# A nanobody against the helical face of a DUF2019 protein

The site posed a problem of mixed chemistry. It was built mostly from helices, with aromatic and aliphatic side chains lying among acids, amides and exposed loop backbone. A binder had to cover the greasy patches without stripping water from polar groups that it could not pair.

The target was a DUF2019 domain-containing protein from Eubacteriales, possibly a single domain of it: MEQVQRLIEEFITACMRLQESEEAGDYKTTNLQYDKLKKIRANLRTIGKHAFEEIIPLISNENIYVRYNAAFSIIPIEPEKARNTLNEIANSRGIIAFTSKMTLQEWDNGNLKFD

The starting binder was a nanobody (VHH): QVQLQESGGGLVQAGGSLRLSCAASGNISSIYGMGWYRQAPGKERELVASISNDGYTYYADSVKGRFTISRDNAKNTVYLQMNSLKPEDTAVYYCAASRYKLVFGIAIGEKQYQYWGQGTQVTVSS

Predicted starting complex, target first:
């Protein structure tokens, strides 16, 4: 429980760092946070399904990068919620909206791969 | 340091075809995606197509169905096959490369590309 809560907090922090680094053009920081998110998802899966499911509430987070990354992560377990969130983000502005449009496109084409 | 060299531009009549090439050299092991931008006179530079190392592709709506981006990993070269060319496609075309890790390797923002070629002119006459 405490370990899972810490991992979810780290997930949120990594997403916020992604937003800052992408806006600043800082690919080194972006890449570190991208790798950290993959590790966090892997750690949650290792703990169990209940731990990974703690990502689901993050689709309602105030930060759009948190919402996007949460929605992407939960596609295999909550596809309807993921799609609704990705569509909402796709109708917004900026790079994250475009990334969401691409995610939906590749999902519809059967091209997404999950870690 | 990464160097990008475009080639294949030129003058072509409307309805014709051109194939652009972009050869990447230098420290290319940390390049996760490449793309083509274009800039017409008096306009902002715009993304035309993008490709990831894994083969995911993106196309601007204005070129879908006419342009194809592809990659030869052995030659570290990205191609843009441009068919059914229109006068509106007249622009300087730039190759760009990204060090960003992205969800599926497609960079779409100009700031997500760290390396740029010098550009190659494509002119489509009526």
């Amino acid at each position: 429980m405490e370990q899972v809560q810490r991992l979810i907090e780290e997930f949120i922090t990594a997403c916020m760092r992604l937003q800052e680094s992408e806006e600043a053009g800082d690919y080194k920081t972006t890449n570190l946070q991208y790798d950290k998110l993959k590790k966090i998802r892997a750690n949650l899966r290792t703990i169990g399904k209940h731990a990974f499911e703690e990502i689901i509430p993050l689709i309602s987070n105030e930060n759009i990068y948190v919402r996007y990354n949460a929605a992407f992560s939960i596609i295999p377990i909550e596809p309807e919620k993921a799609r609704n969130t990705l569509n909402e983000i796709a109708n917004s502005r900026g790079i994250i909206a475009f990334t969401s449009k691409m995610t939906l496109q590749e999902w519809d084409n059967g091209n997404l791969k999950f870690d | 340091q990464v160097q990008l060299q475009e080639s294949g531009g030129g003058l072509v009549q409307a309805g014709g075809s051109l194939r652009l090439s972009c050869a990447a050299s230098g420290n290319i092991s940390s390049i996760y995606g490449m793309g083509w931008y274009r800039q017409a006179p008096g306009k902002e530079r715009e993304l035309v197509a993008s490709i990831s190392n894994d083969g995911y592709t993106y196309y601007a709506d204005s070129v879908k169905g006419r342009f194809t981006i592809s990659r030869d990993n052995a030659k570290n070269t990205v191609y843009l096959q441009m068919n059914s060319l229109k006068p509106e496609d007249t622009a300087v075309y730039y190759c760009a490369a990204s060090r960003y890790k992205l969800v599926f390797g497609i960079a779409i923002g100009e700031k997500q590309y760290q390396y740029w070629g010098q550009g190659t002119q494509v002119t489509v006459s009526s």

Residues are numbered sequentially along each chain, not by an antibody scheme. Every structure and outcome here reflects a computer's prediction of the interface, and none was measured at the bench.

In the starting model, the binder's CDR3 loop stretched from target Tyr27 and Asn31, past Tyr68 and Phe72, to the helix running from Ile95 to Glu106. CDR2 also met that helix. Each round added mutations to the working design, the best so far, and was judged against it.

## CDR2 and CDR3 across the helices

Round 1 combined p.Tyr56Asp in CDR2 with p.Arg99Lys and p.Ile108Val in CDR3, and the variant was predicted to associate less readily than the working design. Binder Tyr56 had rested against target Glu106 and Asn111, hydrogen bonding to the latter's backbone, whereas aspartate only grazed target Lys113. The shorter Val108 nearly lost touch with target Phe98, while Lys99 added a hydrogen bond to target Tyr27. Lost surface at binder positions 56 and 108 plausibly outweighed that gain.

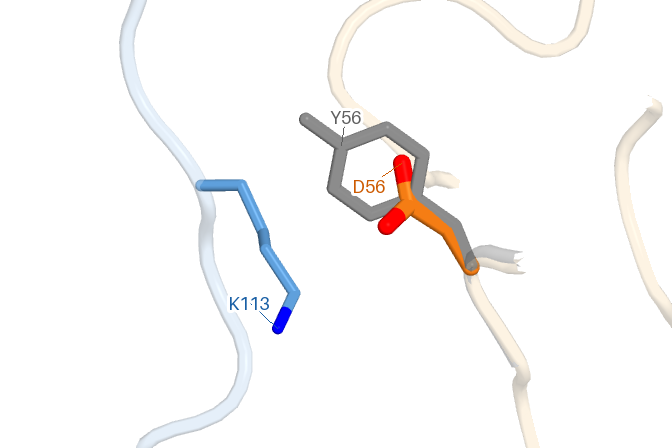
The p.Tyr56Asp site near target Lys113, with the old binder laid onto the new pose; in all close-ups the old side chain is gray, the new one orange and target residues blue. Here and below, any dashes link polar atoms that lie close in one sampled model; a bond that most other predictions lack is treated as absent in the text.

Round 2 modelled p.Tyr56Met, p.Lys101Glu and p.Phe104Met, which together appeared to impair binding. In CDR3, Lys101 had formed a salt bridge with target Asp35, and glutamate put a like charge beside that acid. Binder Met56 lost target Asn111, and Met104 exchanged target Thr103 for Leu112. Charge repulsion was the most evident suspect, although it was not tested alone.

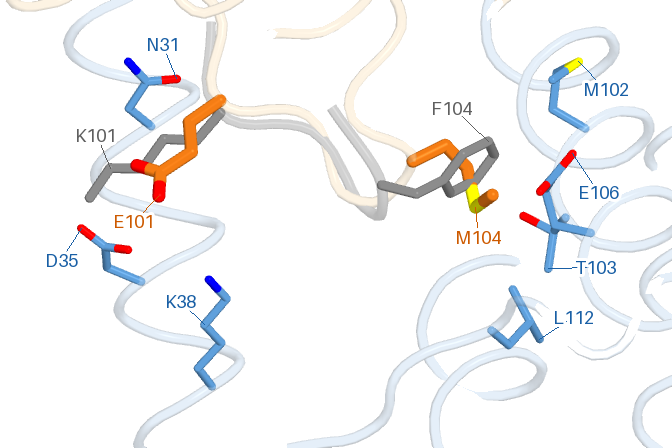
The p.Phe104Met and p.Lys101Glu sites with target Asn31, Asp35, Met102, Thr103, Glu106 and Leu112.

Under round 3's p.Thr57Trp in CDR2 and p.Arg99Ile and p.Val103Tyr in CDR3, predicted binding was far worse. No reliable pose emerged, so the new contacts could not be read. Binder Val103 had nestled against target Tyr68 and Phe72, where a tyrosine may have been too bulky, but either companion mutation could also have been responsible.

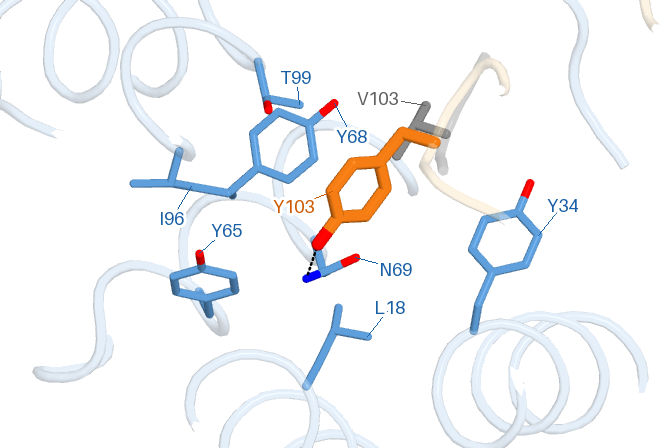
The p.Val103Tyr site with target Tyr34, Tyr65, Tyr68, Asn69 and Thr99.

## The contacts around target Tyr27 and Phe98

For the binder carrying p.Arg99Lys alone, in round 4, computed association was on par with the working design. Lysine kept arginine's contact with target Tyr27 and the backbone hydrogen bond to target Asn31, and added a hydrogen bond to Tyr27. The two long, basic side chains seemed interchangeable, which also made this mutation an unlikely cause of the loss in round 1. The starting sequence remained the working design.

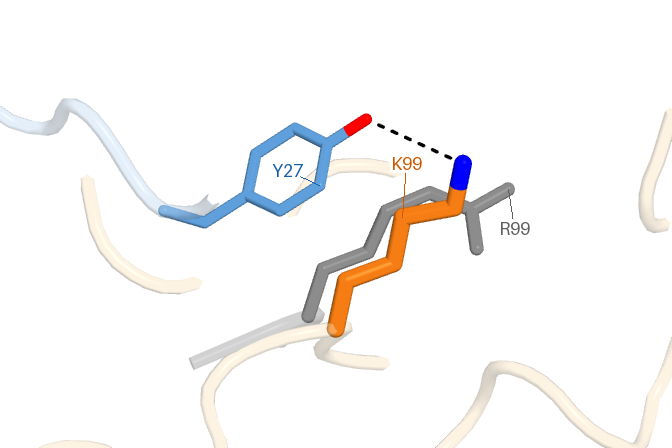
The p.Arg99Lys site beside target Tyr27.

Round 5 introduced p.Tyr100Arg, p.Lys101His and p.Ile108Leu, all in CDR3, and predicted engagement waned sharply. Binder Tyr100 had covered target Gly25, Asp26, Tyr27 and Thr30, with a hydrogen bond to the Asp26 backbone. Arginine kept only Thr30 and formed a salt bridge with target Glu22. Binder His101 lost the bridge to target Asp35, and Leu108 scarcely reached target Phe98. The new ion pair apparently could not repay these losses.

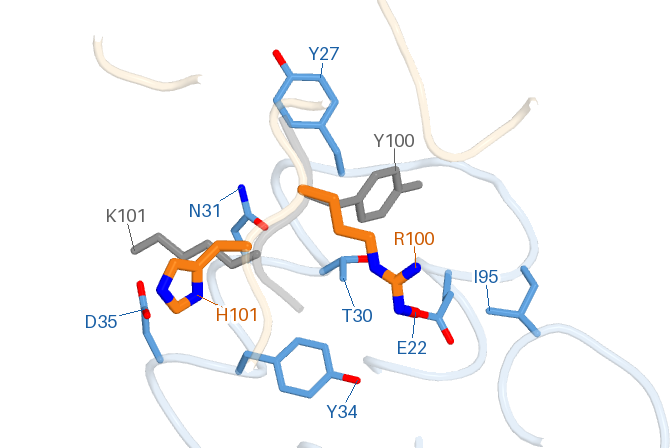
The p.Tyr100Arg and p.Lys101His sites with target Glu22, Tyr27, Thr30, Asn31 and Asp35.

Round 6 gave the CDR2 variant p.Tyr58Asn, which was expected to associate less readily than the working design. The tyrosine had leaned on target Phe98, while the smaller asparagine touched target Met102 instead. Farther away, binder Tyr100 lost its hold on target Gly25 and Asp26. In this background, removing the ring may have shifted how the whole binder sat.

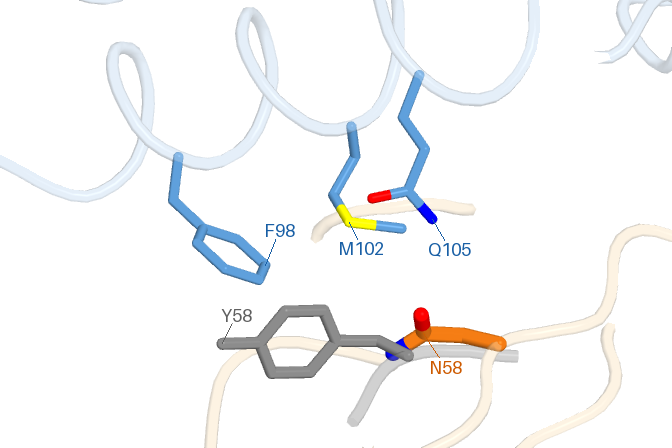
The p.Tyr58Asn site with target Phe98, Met102 and Gln105.

Modelled in round 7 were p.Tyr56Asp, p.Arg99Tyr and p.Tyr100Gln, and they appeared to impair binding severely. Binder Asp56 now lay close to the like charge of target Glu106. Binder Tyr99 preserved the contacts arginine had made. Binder Gln100 retained target Tyr27 and Thr30 and hydrogen bonded to Glu22, but gave up the Gly25–Asp26 loop. Repulsion and poorer coverage of that loop could both have contributed.

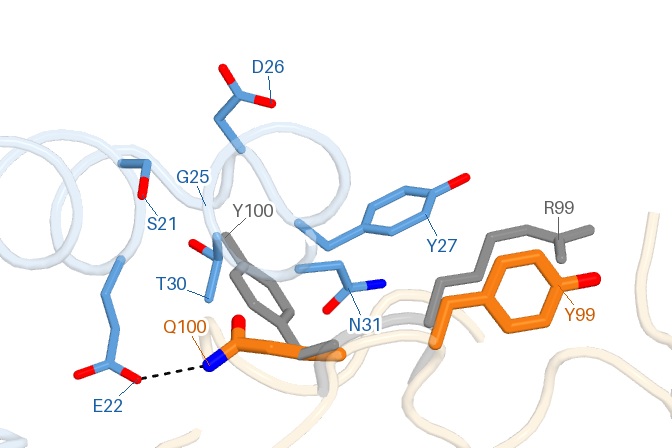
The p.Tyr100Gln and p.Arg99Tyr sites with target Glu22, Gly25, Asp26, Tyr27, Thr30 and Asn31.

Under round 8's CDR3 mutations, p.Leu102Gly, p.Val103Pro and p.Lys111Gly, computed binding was worse. Binder positions 102 and 111 made little or no contact before or after. Pro103 kept target Tyr68 and traded Phe72 for Tyr34 and Thr99, while binder Phe104 slipped off target Glu106. Glycine loosens a backbone and proline constrains it, so the loop's preferred shape may have changed.

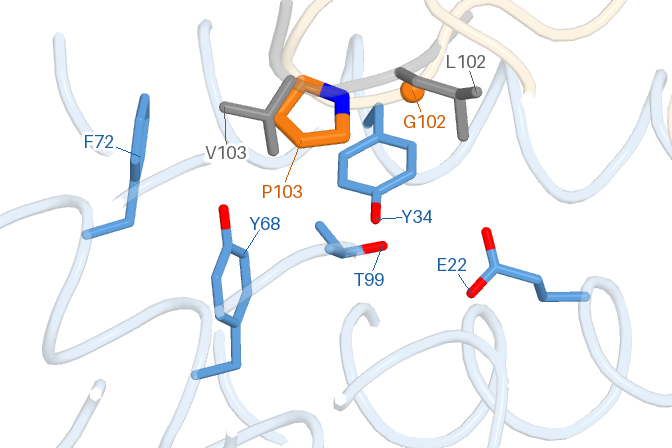
The p.Val103Pro and p.Leu102Gly sites with target Glu22, Tyr34, Tyr68, Phe72 and Thr99.

## The CDR3 flank near target Ile95

For the binder carrying p.Gly109Thr, in round 9, predicted association was favored over the working design. Glycine had made no lasting contact, whereas threonine settled against target Ile95. Its methyl group suited that aliphatic neighbor, and its branched side chain may also have steadied CDR3. As the only change, it could be credited with the gain, and the variant became the working design.

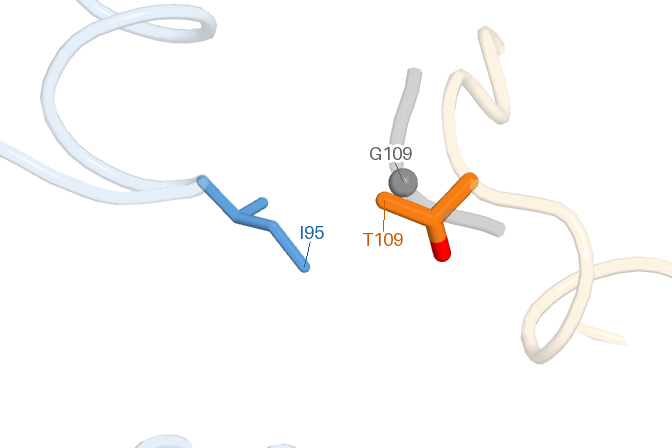
The p.Gly109Thr site beside target Ile95.

Round 10 brought p.Tyr56Gln, p.Lys101Trp and p.Gln112Phe, and modelled engagement fell steeply. The complex had no trustworthy pose. Binder Gln112 had only skimmed target Ile95, so it had little contact to lose. Tryptophan, however, could not replace the charge that Lys101 had offered target Asp35, and glutamine removed the ring beside target Glu106. Their separate effects were unresolved.

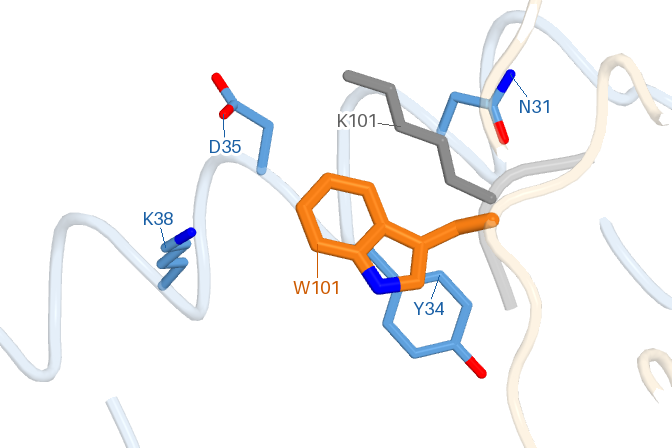
The p.Lys101Trp site with target Asn31, Tyr34, Asp35 and Lys38.

## Binder position 100 and the target's Gly25–Asp26 loop

Round 11 paired p.Tyr32Phe in CDR1 with p.Asp54Asn in CDR2 and p.Tyr100Val, giving a variant predicted to associate far less readily. Binder residues 32 and 54 had been marginal, brushing target Asn31 and Lys113 respectively. Val100 reached only target Tyr27, abandoning Thr30 and the backbone hydrogen bonds that tyrosine had made to Gly25 and Asp26. Valine was probably too short to span this patch.

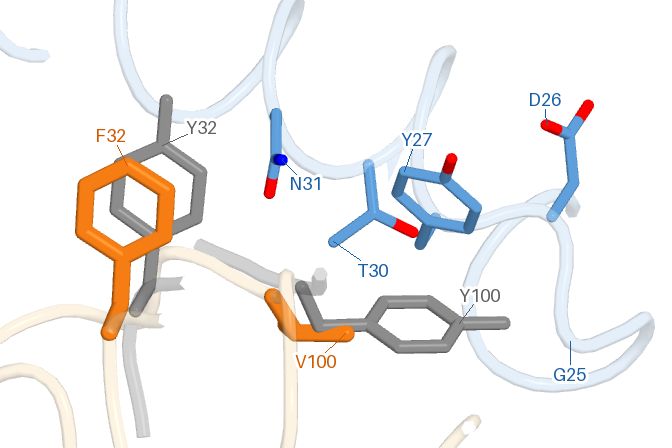
The p.Tyr100Val and p.Tyr32Phe sites with target Gly25, Asp26, Tyr27, Thr30 and Asn31.

Round 12 modelled p.Tyr32Arg, p.Tyr100Lys and p.Phe104Lys, which appeared to weaken binding greatly. No dependable placement was found. Binder Phe104 had lain among target Met102, Thr103, Glu106 and Leu112, a largely nonpolar setting despite the acid. Putting charges there and at binder position 100 likely carried a heavy cost in shedding water.

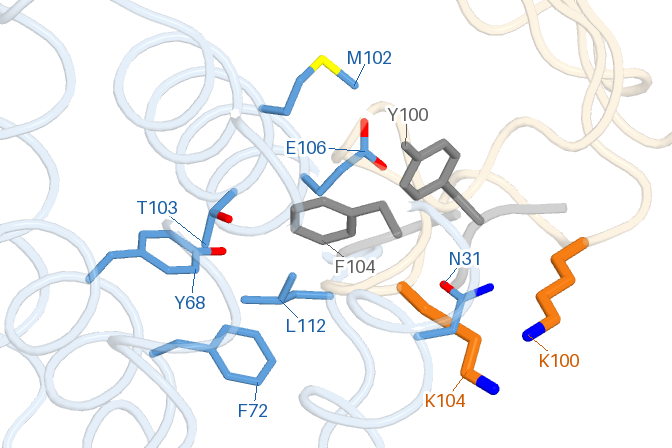
The p.Phe104Lys and p.Tyr100Lys sites with target Asn31, Tyr68, Phe72, Met102, Thr103, Glu106 and Leu112.

Under p.Tyr100Lys, p.Phe104Tyr and p.Ile108Lys, in round 13, expected binding was far worse. The pose was again too uncertain to interpret. Lysine replaced the binder isoleucine that had lain against target Phe98, and Tyr104 brought a hydroxyl to the phenylalanine's site. Because Lys100 was shared with round 12, neither round showed what the change at binder position 104 did by itself.

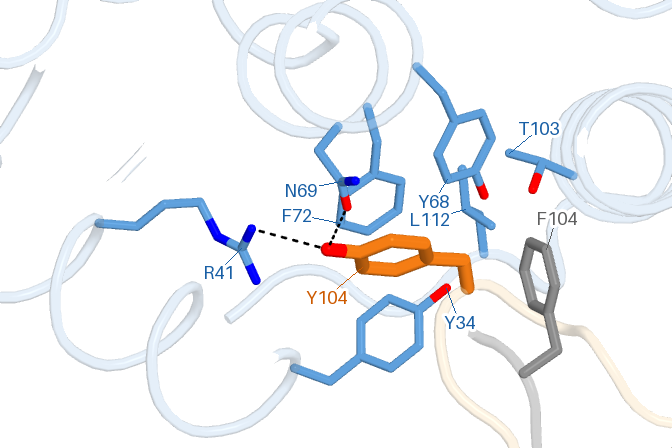
The p.Phe104Tyr site with target Tyr34, Tyr68, Asn69, Phe72, Thr103 and Leu112.

For the binder carrying p.Asp54Glu, p.Tyr100Met and p.Ile106Leu, in round 14, computed association was favored, and this became the working design. Met100 covered target Gly25, Tyr27 and Thr30 without tyrosine's hydrogen bonds. In CDR3, Leu106 kept isoleucine's contacts with target Phe98 and Met102, while Glu54 had no steady partner. Binder Leu102 and Lys111 newly met target Glu22 and Ala24, respectively. No mutation could claim the gain alone, but position 100 seemed to need reach and nonpolar surface more than hydrogen bonding.

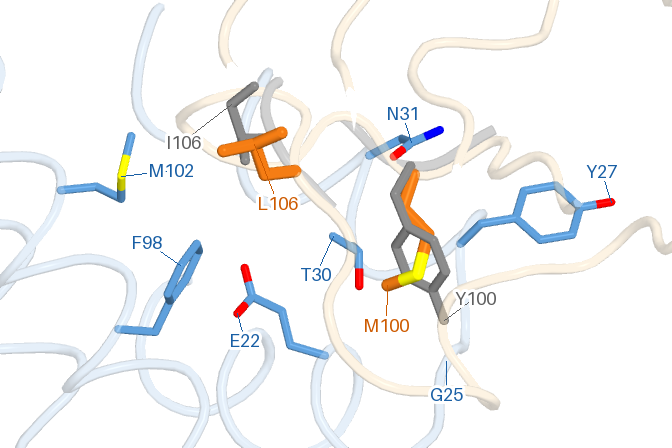
The p.Tyr100Met and p.Ile106Leu sites with target Gly25, Tyr27, Thr30, Phe98 and Met102.

## Binder position 102 and its surroundings

Round 15 made the single mutation p.Leu102Tyr, and predicted engagement waned. Leucine had touched only target Glu22. Tyrosine also reached target Leu18, Thr30 and Tyr34 and hydrogen bonded to Asn69, while binder Lys111 lost target Ala24. The richer contacts did not explain the decline, though accommodating the ring may have strained the loop.

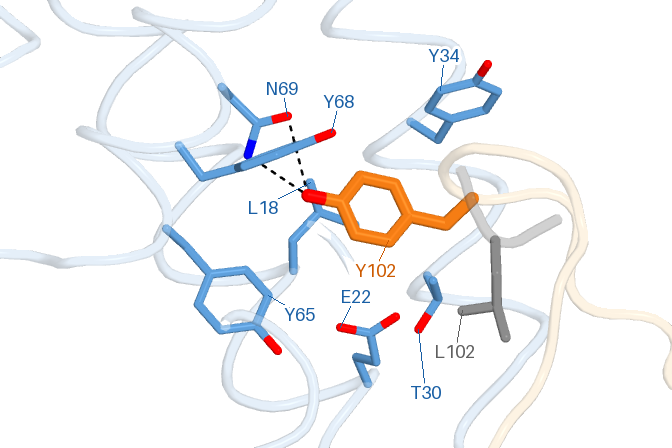
The p.Leu102Tyr site with target Leu18, Glu22, Thr30, Tyr34 and Asn69.

Round 16 produced the p.Tyr56Ile, p.Leu102Phe and p.Phe104His variant, which was modelled as associating far less readily. Binder Ile56 still touched target Glu106, and Phe102 still touched target Glu22. His104, however, kept only target Thr103, losing Met102, Glu106 and Leu112. The smaller, more polar ring probably filled that site poorly, and a ring at binder position 102 may have added to the cost.

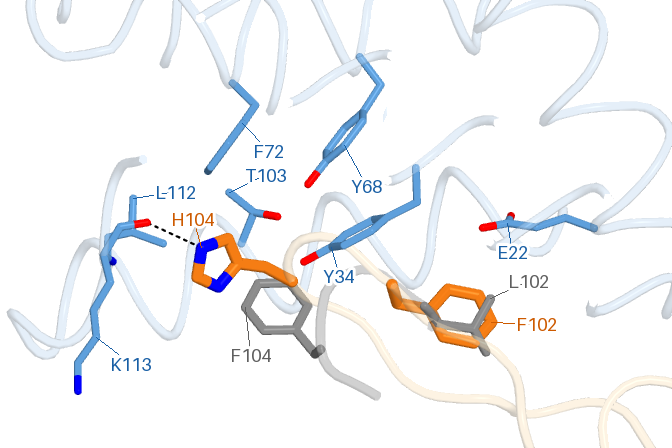
The p.Phe104His and p.Leu102Phe sites with target Glu22, Tyr34, Thr103 and Leu112.

Round 17 modelled p.Gly33Ser in CDR1 with p.Tyr58Asn and p.Arg99Lys, and the set appeared to leave binding about unchanged. Binder position 33 stayed out of steady contact, and Lys99 held target Tyr27 and Asn31, though without arginine's hydrogen bond to Tyr27. Unlike in round 6, Asn58 stayed against target Phe98, suggesting that its effect depended on the surrounding sequence. The working design was retained.

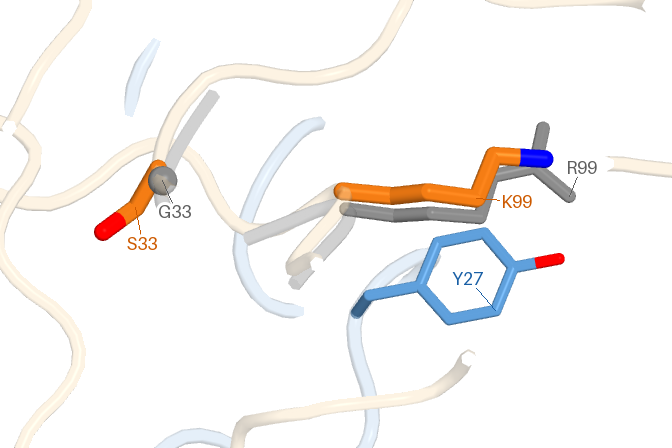
The p.Arg99Lys and p.Gly33Ser mutations, shown with target Tyr27.

Under p.Tyr58Asn, p.Arg99Lys and p.Leu102Ser, in round 18, predicted binding was better, and the variant became the working design. Asn58 and Lys99 preserved their predecessors' contacts. Binder residue 102 left target Glu22 and made a backbone hydrogen bond to target Tyr34. Binder Met100 gained target Glu22, Val103 gained target Phe72, and Gln112 gained target Ile95. Comparison with round 17 pointed to the small serine letting the loop settle, although that round also carried p.Gly33Ser and the effect was not isolated.

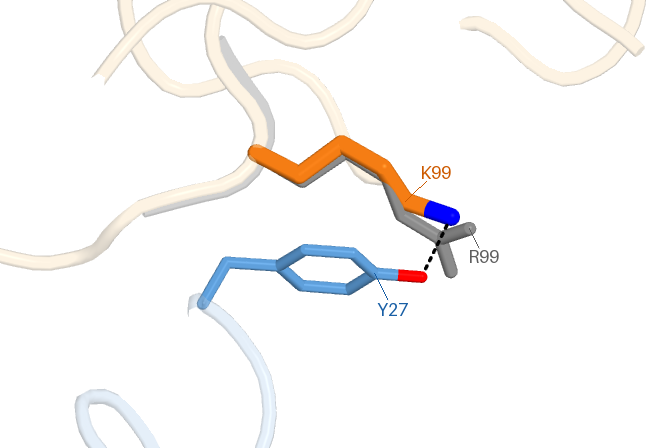
The p.Arg99Lys site with target Tyr27.

## The interface as a whole

The round 18 design was the best overall, with a confidently modelled interface and predicted binding far better than the start. It carried p.Asp54Glu, p.Tyr58Asn, p.Arg99Lys, p.Tyr100Met, p.Leu102Ser, p.Ile106Leu and p.Gly109Thr.

Its sequence was: QVQLQESGGGLVQAGGSLRLSCAASGNISSIYGMGWYRQAPGKERELVASISNEGYTNYADSVKGRFTISRDNAKNTVYLQMNSLKPEDTAVYYCAASKMKSVFGLAITEKQYQYWGQGTQVTVSS

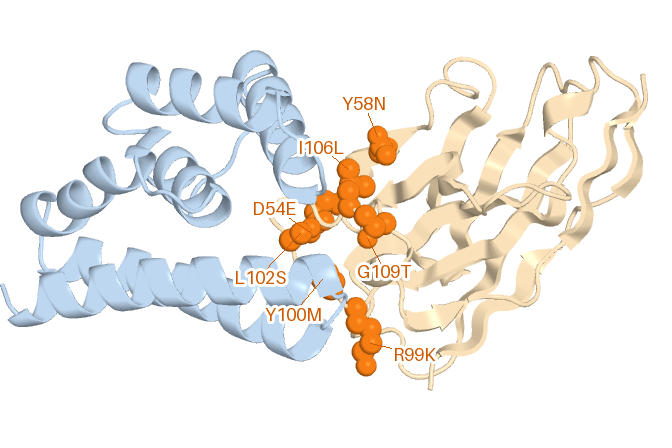
The whole final complex, with the target pale blue, the binder pale orange and side chains that differ from the start as orange spheres.

The predictions favored an interface carried mainly by CDR3. At binder position 99, lysine or arginine served against target Tyr27. Position 100 suited a long, uncharged, largely nonpolar side chain, methionine or tyrosine, across target Gly25, Tyr27 and Thr30. Lys101 supplied the charge for target Asp35, and the small Ser102 accompanied the best fit beside target Tyr34.

The nonpolar contacts were best served by binder Val103 against target Tyr68 and Phe72, Phe104 among target Met102, Thr103 and Leu112, and Leu106 and Ile108 over target Phe98. Threonine at binder position 109, against target Ile95, was the only change shown to help alone. In CDR2, no design that replaced Tyr56 improved, while position 58 accepted asparagine in some backgrounds.

The predictions disfavored acids facing target Asp35 or Glu106, short or strongly polar residues at binder position 100, rings at 102, and charged or polar replacements at 104. Most of these warnings came from combined mutations and remained inferences. Extra contacts alone did not ensure better predicted binding.